Student: The target is a TfoX N-terminal domain-containing protein from Gammaproteobacteria.

Target sequence: MRVKSSLVIYVSEQLGFLGRISNRAIFGGVGIFCEERLLGIVFEEVLYLHTDKINIADYESRGMPQFKPYPNAFDLTTDHHRVPVEVVQDPEQLKSWGQRSLTASIESARAKQLAGIERVRHLKRKRKKKTPHRG

Starting minibinder: SKREEFAREIKRMEREARELKKVADEEVRKKIDILLSFLNSLEWLLYRISVERMEKLVKQAEEALNRAIEEHKRKQ

Co-folded model of the target and the binder:
Amino acid sequence: MRVKSSLVIYVSEQLGFLGRISNRAIFGGVGIFCEERLLGIVFEEVLYLHTDKINIADYESRGMPQFKPYPNAFDLTTDHHRVPVEVVQDPEQLKSWGQRSLTASIESARAKQLAGIERVRHLKRKRKKKTPHRG
Amino acid sequence: SKREEFAREIKRMEREARELKKVADEEVRKKIDILLSFLNSLEWLLYRISVERMEKLVKQAEEALNRAIEEHKRKQ
């Protein structure tokens, strides 16, 4: 079935201010991507958002569990935690938590890339994958 | 690169899982189907999450495949 759930539609609309939002099936649920970066997952009508050391404290302090898509088959987890239901239901809170997840994701990736990529960029032309062709 | 290494490992595990599926019983086949779905998700995410995260997920998938293989062998 390719009919999107109302939760997927709602979350995608609320988080649209962050950038271009797209959805894809992932981990048995629906991945919410912002500018091709996995921001969250909707699984069985529950929203999970990206977490890492930068933003996980707010989730853990509320006892929010980590995403585990196949608990009965094998022990697989990802770096996403359940968003409290009161946050999901309040558009302003949802936007705030979504922005924090996106910011954390970008800063974590940038820190790791900076250690490696900046050395490469100083050796090479720079330009990302979008190097224009001159005709 | 590290991501190209992960891509090769994902493809290897997909091949091994599909070969096991040909000979496994229904219980193991169900776990293989879940693993194949998970591996497909990892392939999509290969350049969309950090190397550290991808490494953790690939290791989890490998453990799951190894357990499915062992379960099949024990039933022989």

Tutor: Structures and outcomes alike are computed rather than measured, with each effect reflecting how a structure prediction model rates the interface.

Student: What does Ser41→Glu + Leu45→Val do in the binder's second helix?

Tutor: Both original residues lie against target Ile26 and Phe27. Ser41 also hydrogen-bonds to the Phe27 backbone, and Leu45 reaches target Phe33. Predicted binding is weaker, and the model finds no reliable placement for the variant. Burying a charge or shortening a hydrophobic side chain could each be responsible.

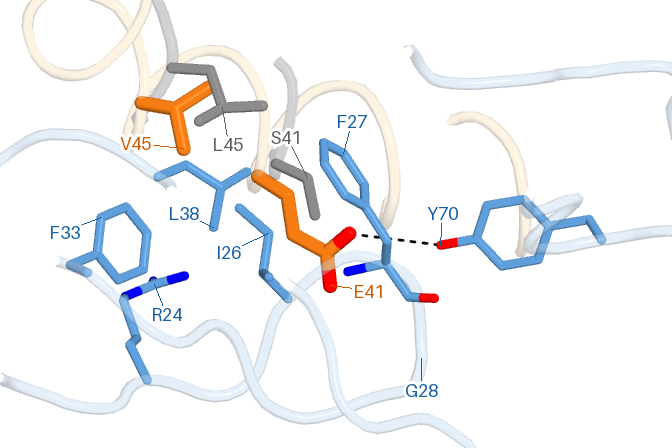
Ser41→Glu + Leu45→Val near target Ile26, Phe27 and Phe33, with old side chains gray, new ones orange and target residues blue. In every panel, a dashed line is a polar contact in that particular model; the text goes by what most predictions agree on, which may be fewer bonds.

Student: What about Leu57→Met, in the third helix?

Tutor: Leu57 only grazes target Phe27, Thr77 and Thr78. Predicted affinity is essentially unchanged, so leucine stays. Methionine settles against Phe27 and Thr78, and binder Gln60 gains a hydrogen bond to Thr77, but these additions bring no evident benefit.

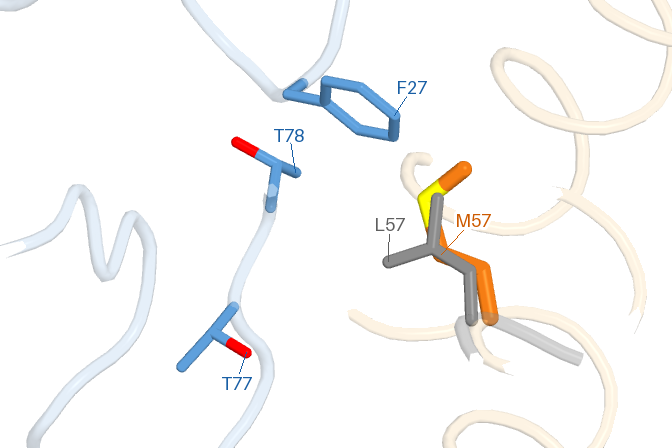
Leu57→Met beside target Phe27, Thr77 and Thr78.

Student: And Lys31→Leu + Ile34→Val?

Tutor: In the second helix, Lys31 brushes target Ala73 and Phe74, while Ile34 rests on target Tyr70 and Phe74. Predicted affinity increases, and this becomes the parent sequence. Leu31 packs against Ala73 and Phe74, Val34 adds Ala73 to its position's contacts, and binder Ser37 gains a hydrogen bond to Tyr70. Nonpolar side chains plausibly suit this aromatic loop, though the trial cannot divide the credit.

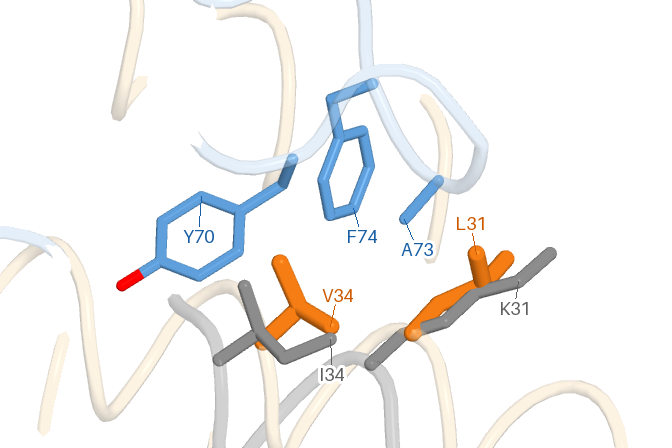
Lys31→Leu + Ile34→Val with target Tyr70, Ala73 and Phe74.

Student: How does Ala61→Glu fare?

Tutor: Ala61, in the third helix, makes only glancing contact with target Leu76. The variant is much less likely to bind, by the model, and has no dependable pose. A longer, charged side chain probably cannot be accommodated beside that leucine, so a light contact need not mean spare room.

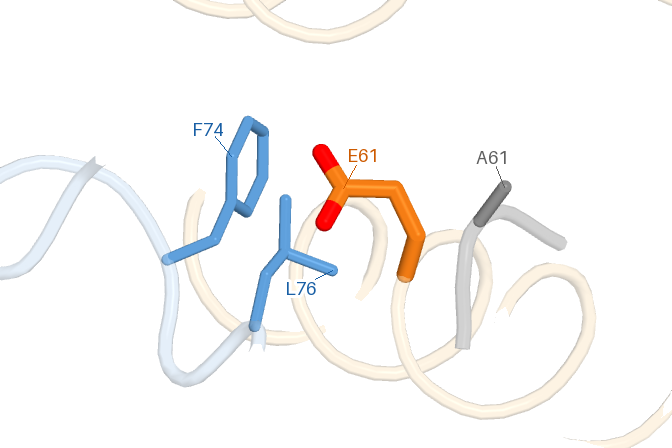
Ala61→Glu near target Phe74 and Leu76, with the variant overlaid on the earlier pose.

Student: What happens with Arg48→Lys?

Tutor: Arg48 sits in the loop between the binder's second and third helices. It touches target Phe33, forms a salt bridge with Glu36 and makes a backbone-to-backbone hydrogen bond with Leu38. Predicted binding stays about the same, and the parent sequence is kept. Lysine preserves the Phe33 contact and salt bridge, though not the backbone bond, and seems an adequate stand-in.

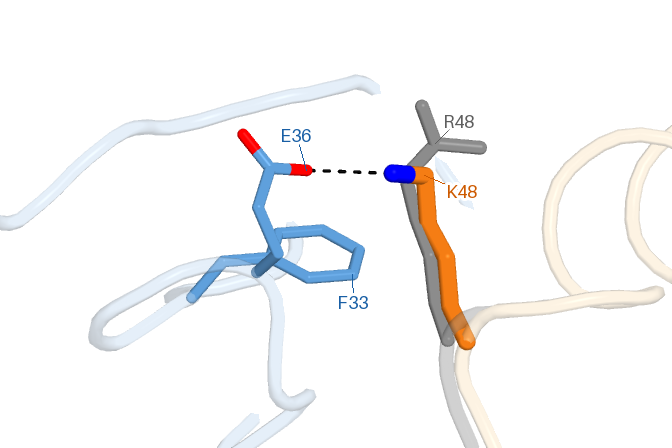
Arg48→Lys with target Phe33 and Glu36.

Student: And Arg48→Ala?

Tutor: This replaces the same arginine, the partner of target Glu36. The calculation favors it, and Ala48 joins the parent sequence. The salt bridge disappears, while the Phe33 contact and backbone bond to Leu38 remain. Perhaps that ion pair barely repays the cost of restraining a long side chain, and a small residue lets the loop sit more comfortably.

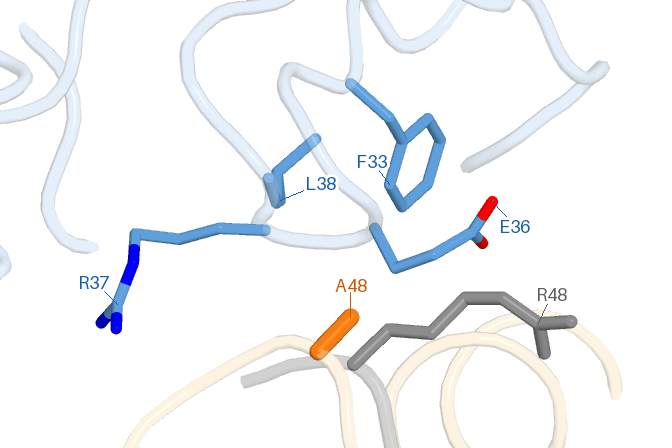
Arg48→Ala among target Phe33, Glu36, Arg37 and Leu38.

Student: What comes of Ser41→Leu + Glu52→Gln?

Tutor: Ser41 nestles against target Ile26 and Phe27, bonding to the latter's backbone, while Glu52 in the third helix pairs with target Lys112. Predicted affinity decreases sharply, and the binder shifts. Leu41 now touches target Leu76, and Gln52 has no lasting partner. Binder Ser37 takes up the Phe27 backbone bond, but Leu31 comes away from target Ala73 and Phe74. Leucine may be too large for the serine's site, although the lost salt bridge could also matter.

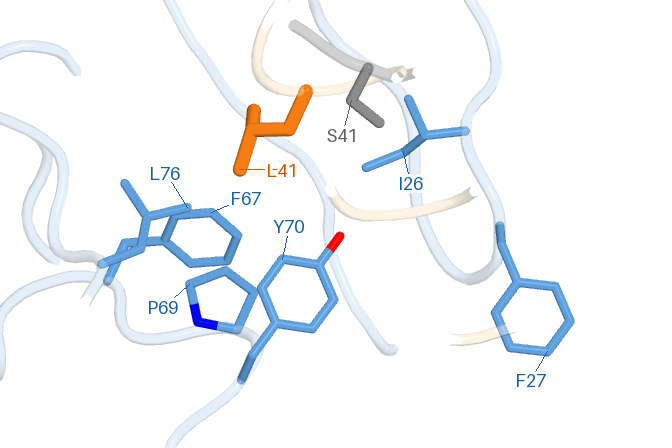
Ser41→Leu with target Ile26, Phe27, Tyr70 and Leu76.

Student: What does the model make of Ala64→Val?

Tutor: Ala64, in the third helix, lies against target Phe74. With valine, predicted binding is weaker. The Phe74 contact survives, but binder Leu31 loses target Ala73, and binder Gln60 loses its hydrogen bond to the target's Thr77 backbone. The added bulk may nudge the helices off their seat.

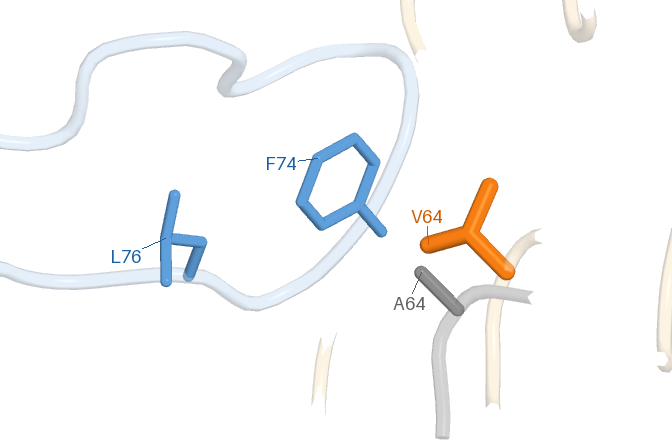
Ala64→Val beside target Phe74 and Leu76.

Student: And Ala64→Ile?

Tutor: Starting from the same alanine on target Phe74, predicted affinity decreases here too. Isoleucine keeps Phe74 but loses the same neighboring contacts as valine, and binder Leu42 also leaves target Phe27. Both results suggest a tight spot, though these beta-branched residues also suit helices less well than alanine.

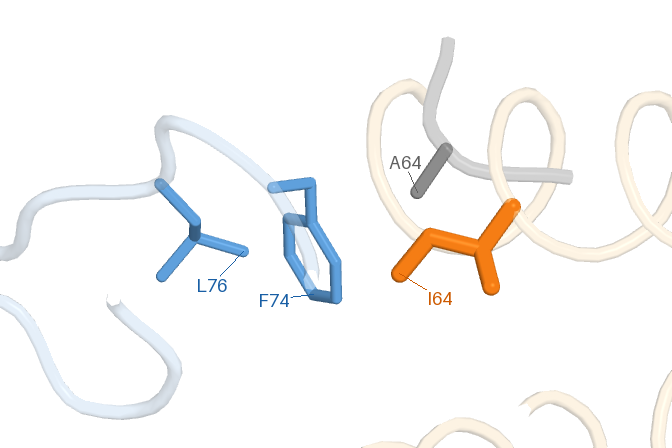
Ala64→Ile beside target Phe74 and Leu76.

Student: Does Leu31→Ile make a difference?

Tutor: Leu31 covers target Ala73 and Phe74. The calculation disfavors its isomer. Ile31 holds no consistent contact with the target, and binder Gln60 again loses its bond to the Thr77 backbone. Shape apparently matters as well as hydrophobicity, with leucine branching farther out, where it can meet the target loop.

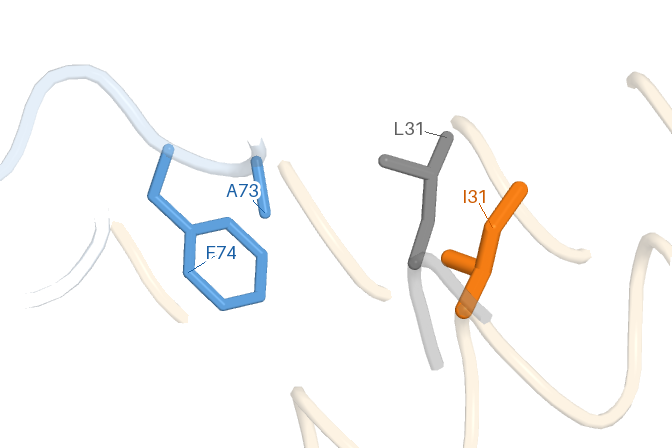
Leu31→Ile near target Ala73 and Phe74.

Student: What is the effect of Leu45→Lys?

Tutor: Leu45 sits among target Phe27, Phe33 and Leu38. Predicted binding is far weaker, with no trustworthy pose. Lysine would probably put its charge in a hydrophobic patch, giving up water without finding a compensating partner.

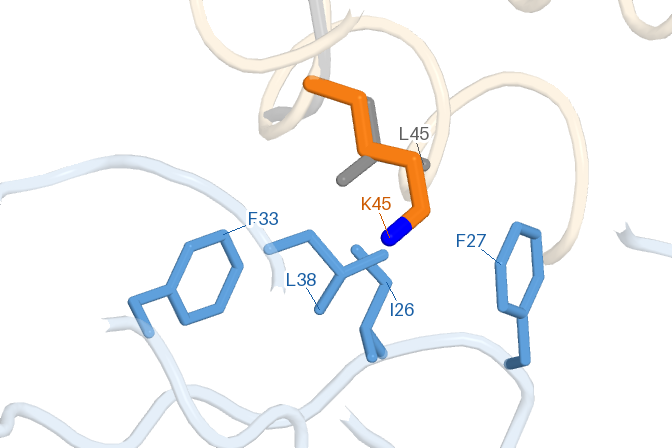
Leu45→Lys near target Ile26, Phe27, Phe33 and Leu38, with the variant overlaid on the earlier pose.

Student: How about Arg53→Ser?

Tutor: Arg53, in the third helix, leans on target Asp79 and forms a salt bridge with it. The variant is more likely to bind, by the model, and becomes the parent sequence. Ser53 hydrogen-bonds to Asp79 instead. A short polar group may satisfy the aspartate with less crowding or loss of flexibility.

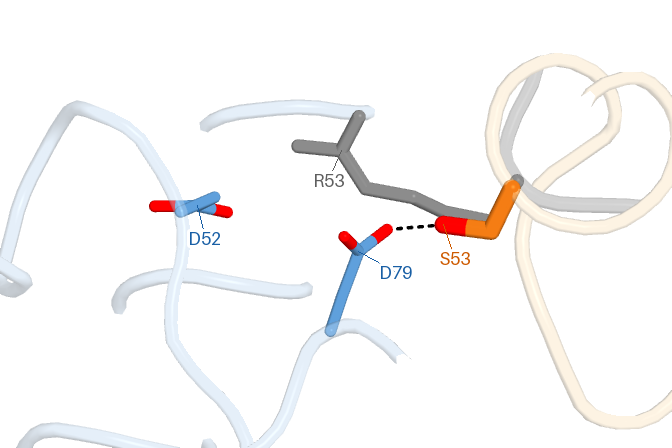
Arg53→Ser with target Asp52 and Asp79.

Student: What follows from Val28→Leu + Glu52→Asp?

Tutor: Val28, in the second helix, has no regular contact with the target, and Glu52 forms the salt bridge to target Lys112. Predicted affinity decreases. Leu28 still finds no partner and Asp52 keeps the bridge, so the contacts do not explain the decline.

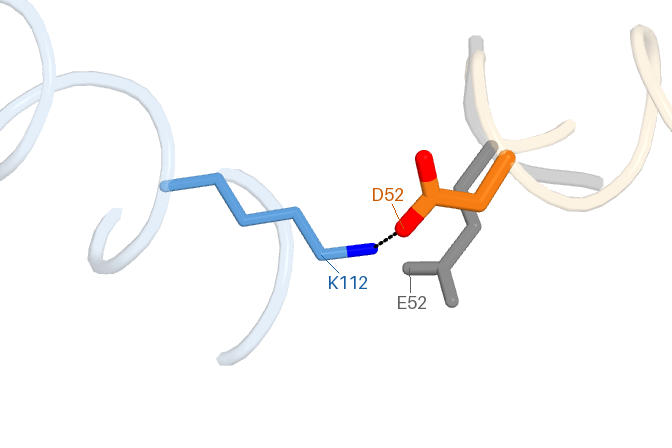
Glu52→Asp beside target Lys112.

Student: And Ser37→Asp + Trp44→Phe?

Tutor: In the second helix, Ser37 hydrogen-bonds to target Tyr70, and Trp44 lies against target Arg24. The calculation is roughly neutral, leaving the parent sequence as it is. Asp37 keeps the hydrogen bond, while Phe44 keeps Arg24 and adds target Ile26. Each replacement seems able to do its predecessor's job, at least in combination.

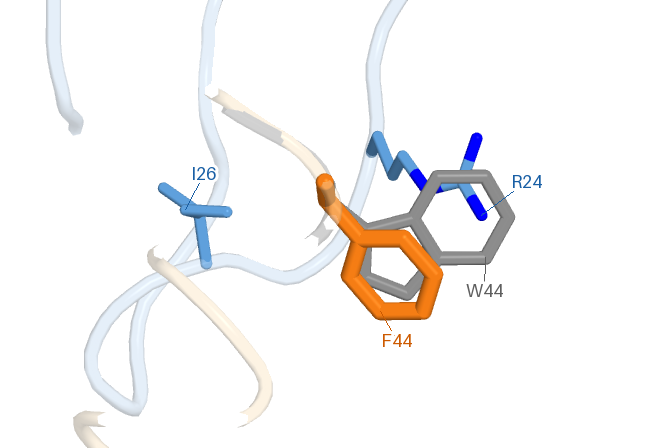
Trp44→Phe with target Arg24 and Ile26.

Student: What about Ser37→Pro + Leu45→Lys?

Tutor: Ser37 bonds to target Tyr70, and Leu45 contacts target Ile26, Phe27, Phe33 and Leu38. The pair is strongly disfavored by the calculation, which settles on no convincing pose. Proline could disrupt the helix, but Leu45→Lys already has this effect alone, so the proline's share is unknown.

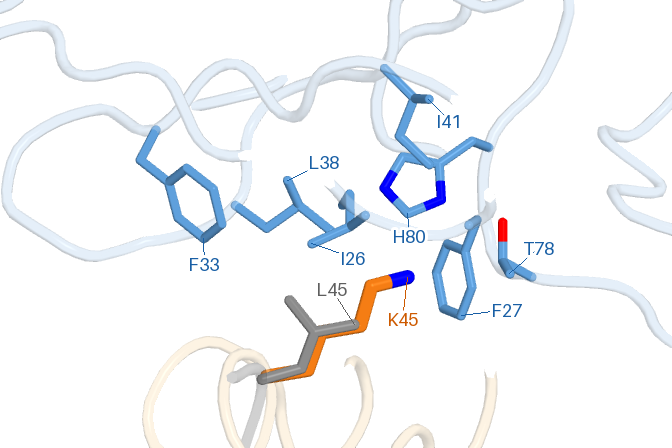
Leu45→Lys near target Ile26, Phe27, Phe33 and Leu38, with this variant superimposed on the earlier pose.

Student: How does Val34→Trp + Ala48→Trp turn out?

Tutor: Val34 meets target Tyr70, Ala73 and Phe74, while Ala48 touches target Phe33 and bonds to Leu38 through its backbone. Predicted affinity decreases greatly. Yet those contacts all persist, and Trp48 adds target Glu36 and Arg37. The contacts alone do not account for this, though either large ring might strain the fit.

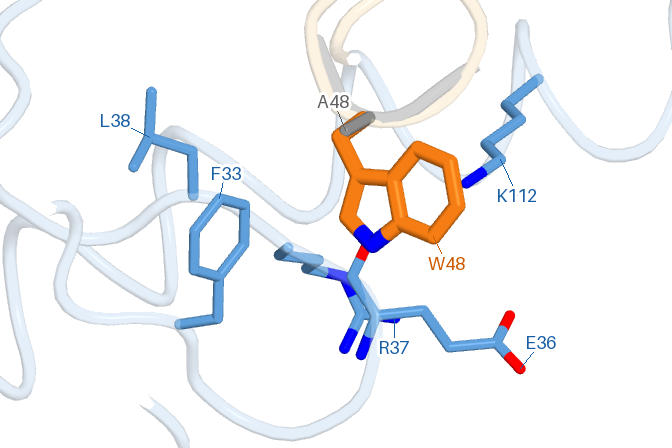
Ala48→Trp with target Phe33, Glu36, Arg37 and Leu38, with the old binder overlaid on the new pose.

Student: And Gln60→Trp + Arg67→Ile?

Tutor: In the third helix, Gln60 rests on target Leu76 and hydrogen-bonds to the Thr77 backbone, while Arg67 skims target Phe74 and Asp75. Predicted binding is much weaker, and the binder moves. Trp60 keeps Leu76 but loses the hydrogen bond, Ile67 makes no stable contact, and binder Leu31 pulls away from target Ala73 and Phe74. Replacing a polar anchor with a bulky ring is a plausible cause, but neither substitution is tested alone.

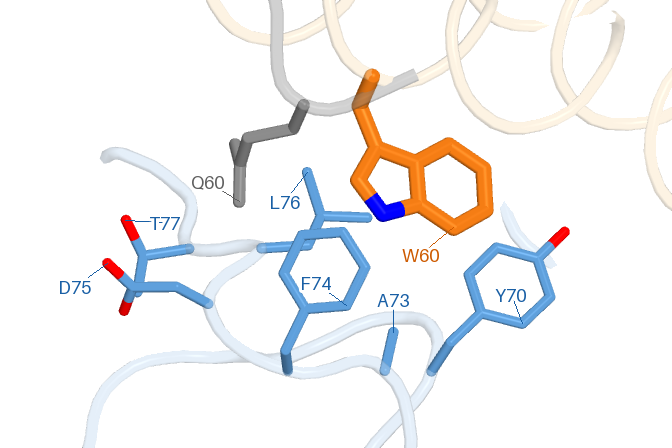
Gln60→Trp with target Phe74, Leu76 and Thr77.

Student: Which design is best overall?

Tutor: The one carrying Lys31→Leu + Ile34→Val + Arg48→Ala + Arg53→Ser. Its predicted binding is far stronger than the starting design's, and its interface is modelled with confidence.

Final sequence: SKREEFAREIKRMEREARELKKVADEEVRKLIDVLLSFLNSLEWLLYAISVESMEKLVKQAEEALNRAIEEHKRKQ

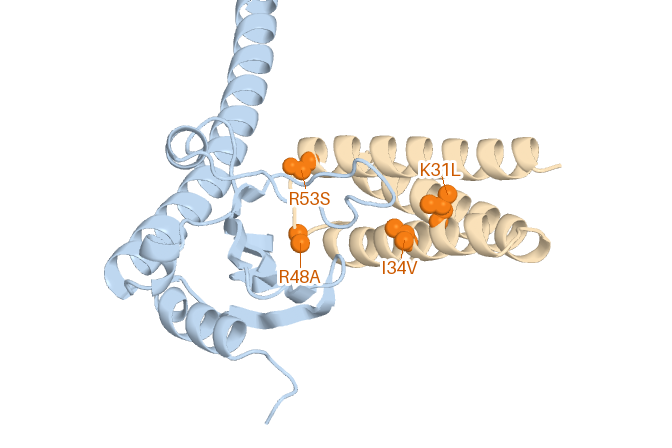
The final complex, with the target pale blue, the binder pale orange and side chains that differ from the start as orange spheres.

Student: So what does this target want from a binder?

Tutor: The predictions favor a hydrophobic face spanning two patches. Binder Leu31, Val34, Leu35 and Ala64 surround target Phe74, while binder Phe38, Leu42 and Leu45 cover target Phe27, with Leu45 extending to Ile26, Phe33 and Leu38. Leucine is preferred at binder positions 31 and 45, and alanine at 48, 61 and 64. An aromatic residue at 44 lies against target Arg24. Positions 35, 38 and 42 are never varied, so their roles rest on the modelled contacts alone.

The favored design also has well-placed polar links: binder Ser41 and Gln60 to the target backbone at Phe27 and Thr77, binder Ser37 to Tyr70, binder Ser53 to Asp79, and binder Glu52 to Lys112. At positions 48 and 53, small residues fare better than arginines that make salt bridges.

The calculations argue against charge at binder positions 45 and 61, and against beta-branched residues at 31 and 64. Less certainly, because the evidence comes from paired substitutions, they discourage enlarging Ser41, replacing Glu52, or putting tryptophan at 34, 48 or 60. Here, a close fit appears to count for more than additional contacts.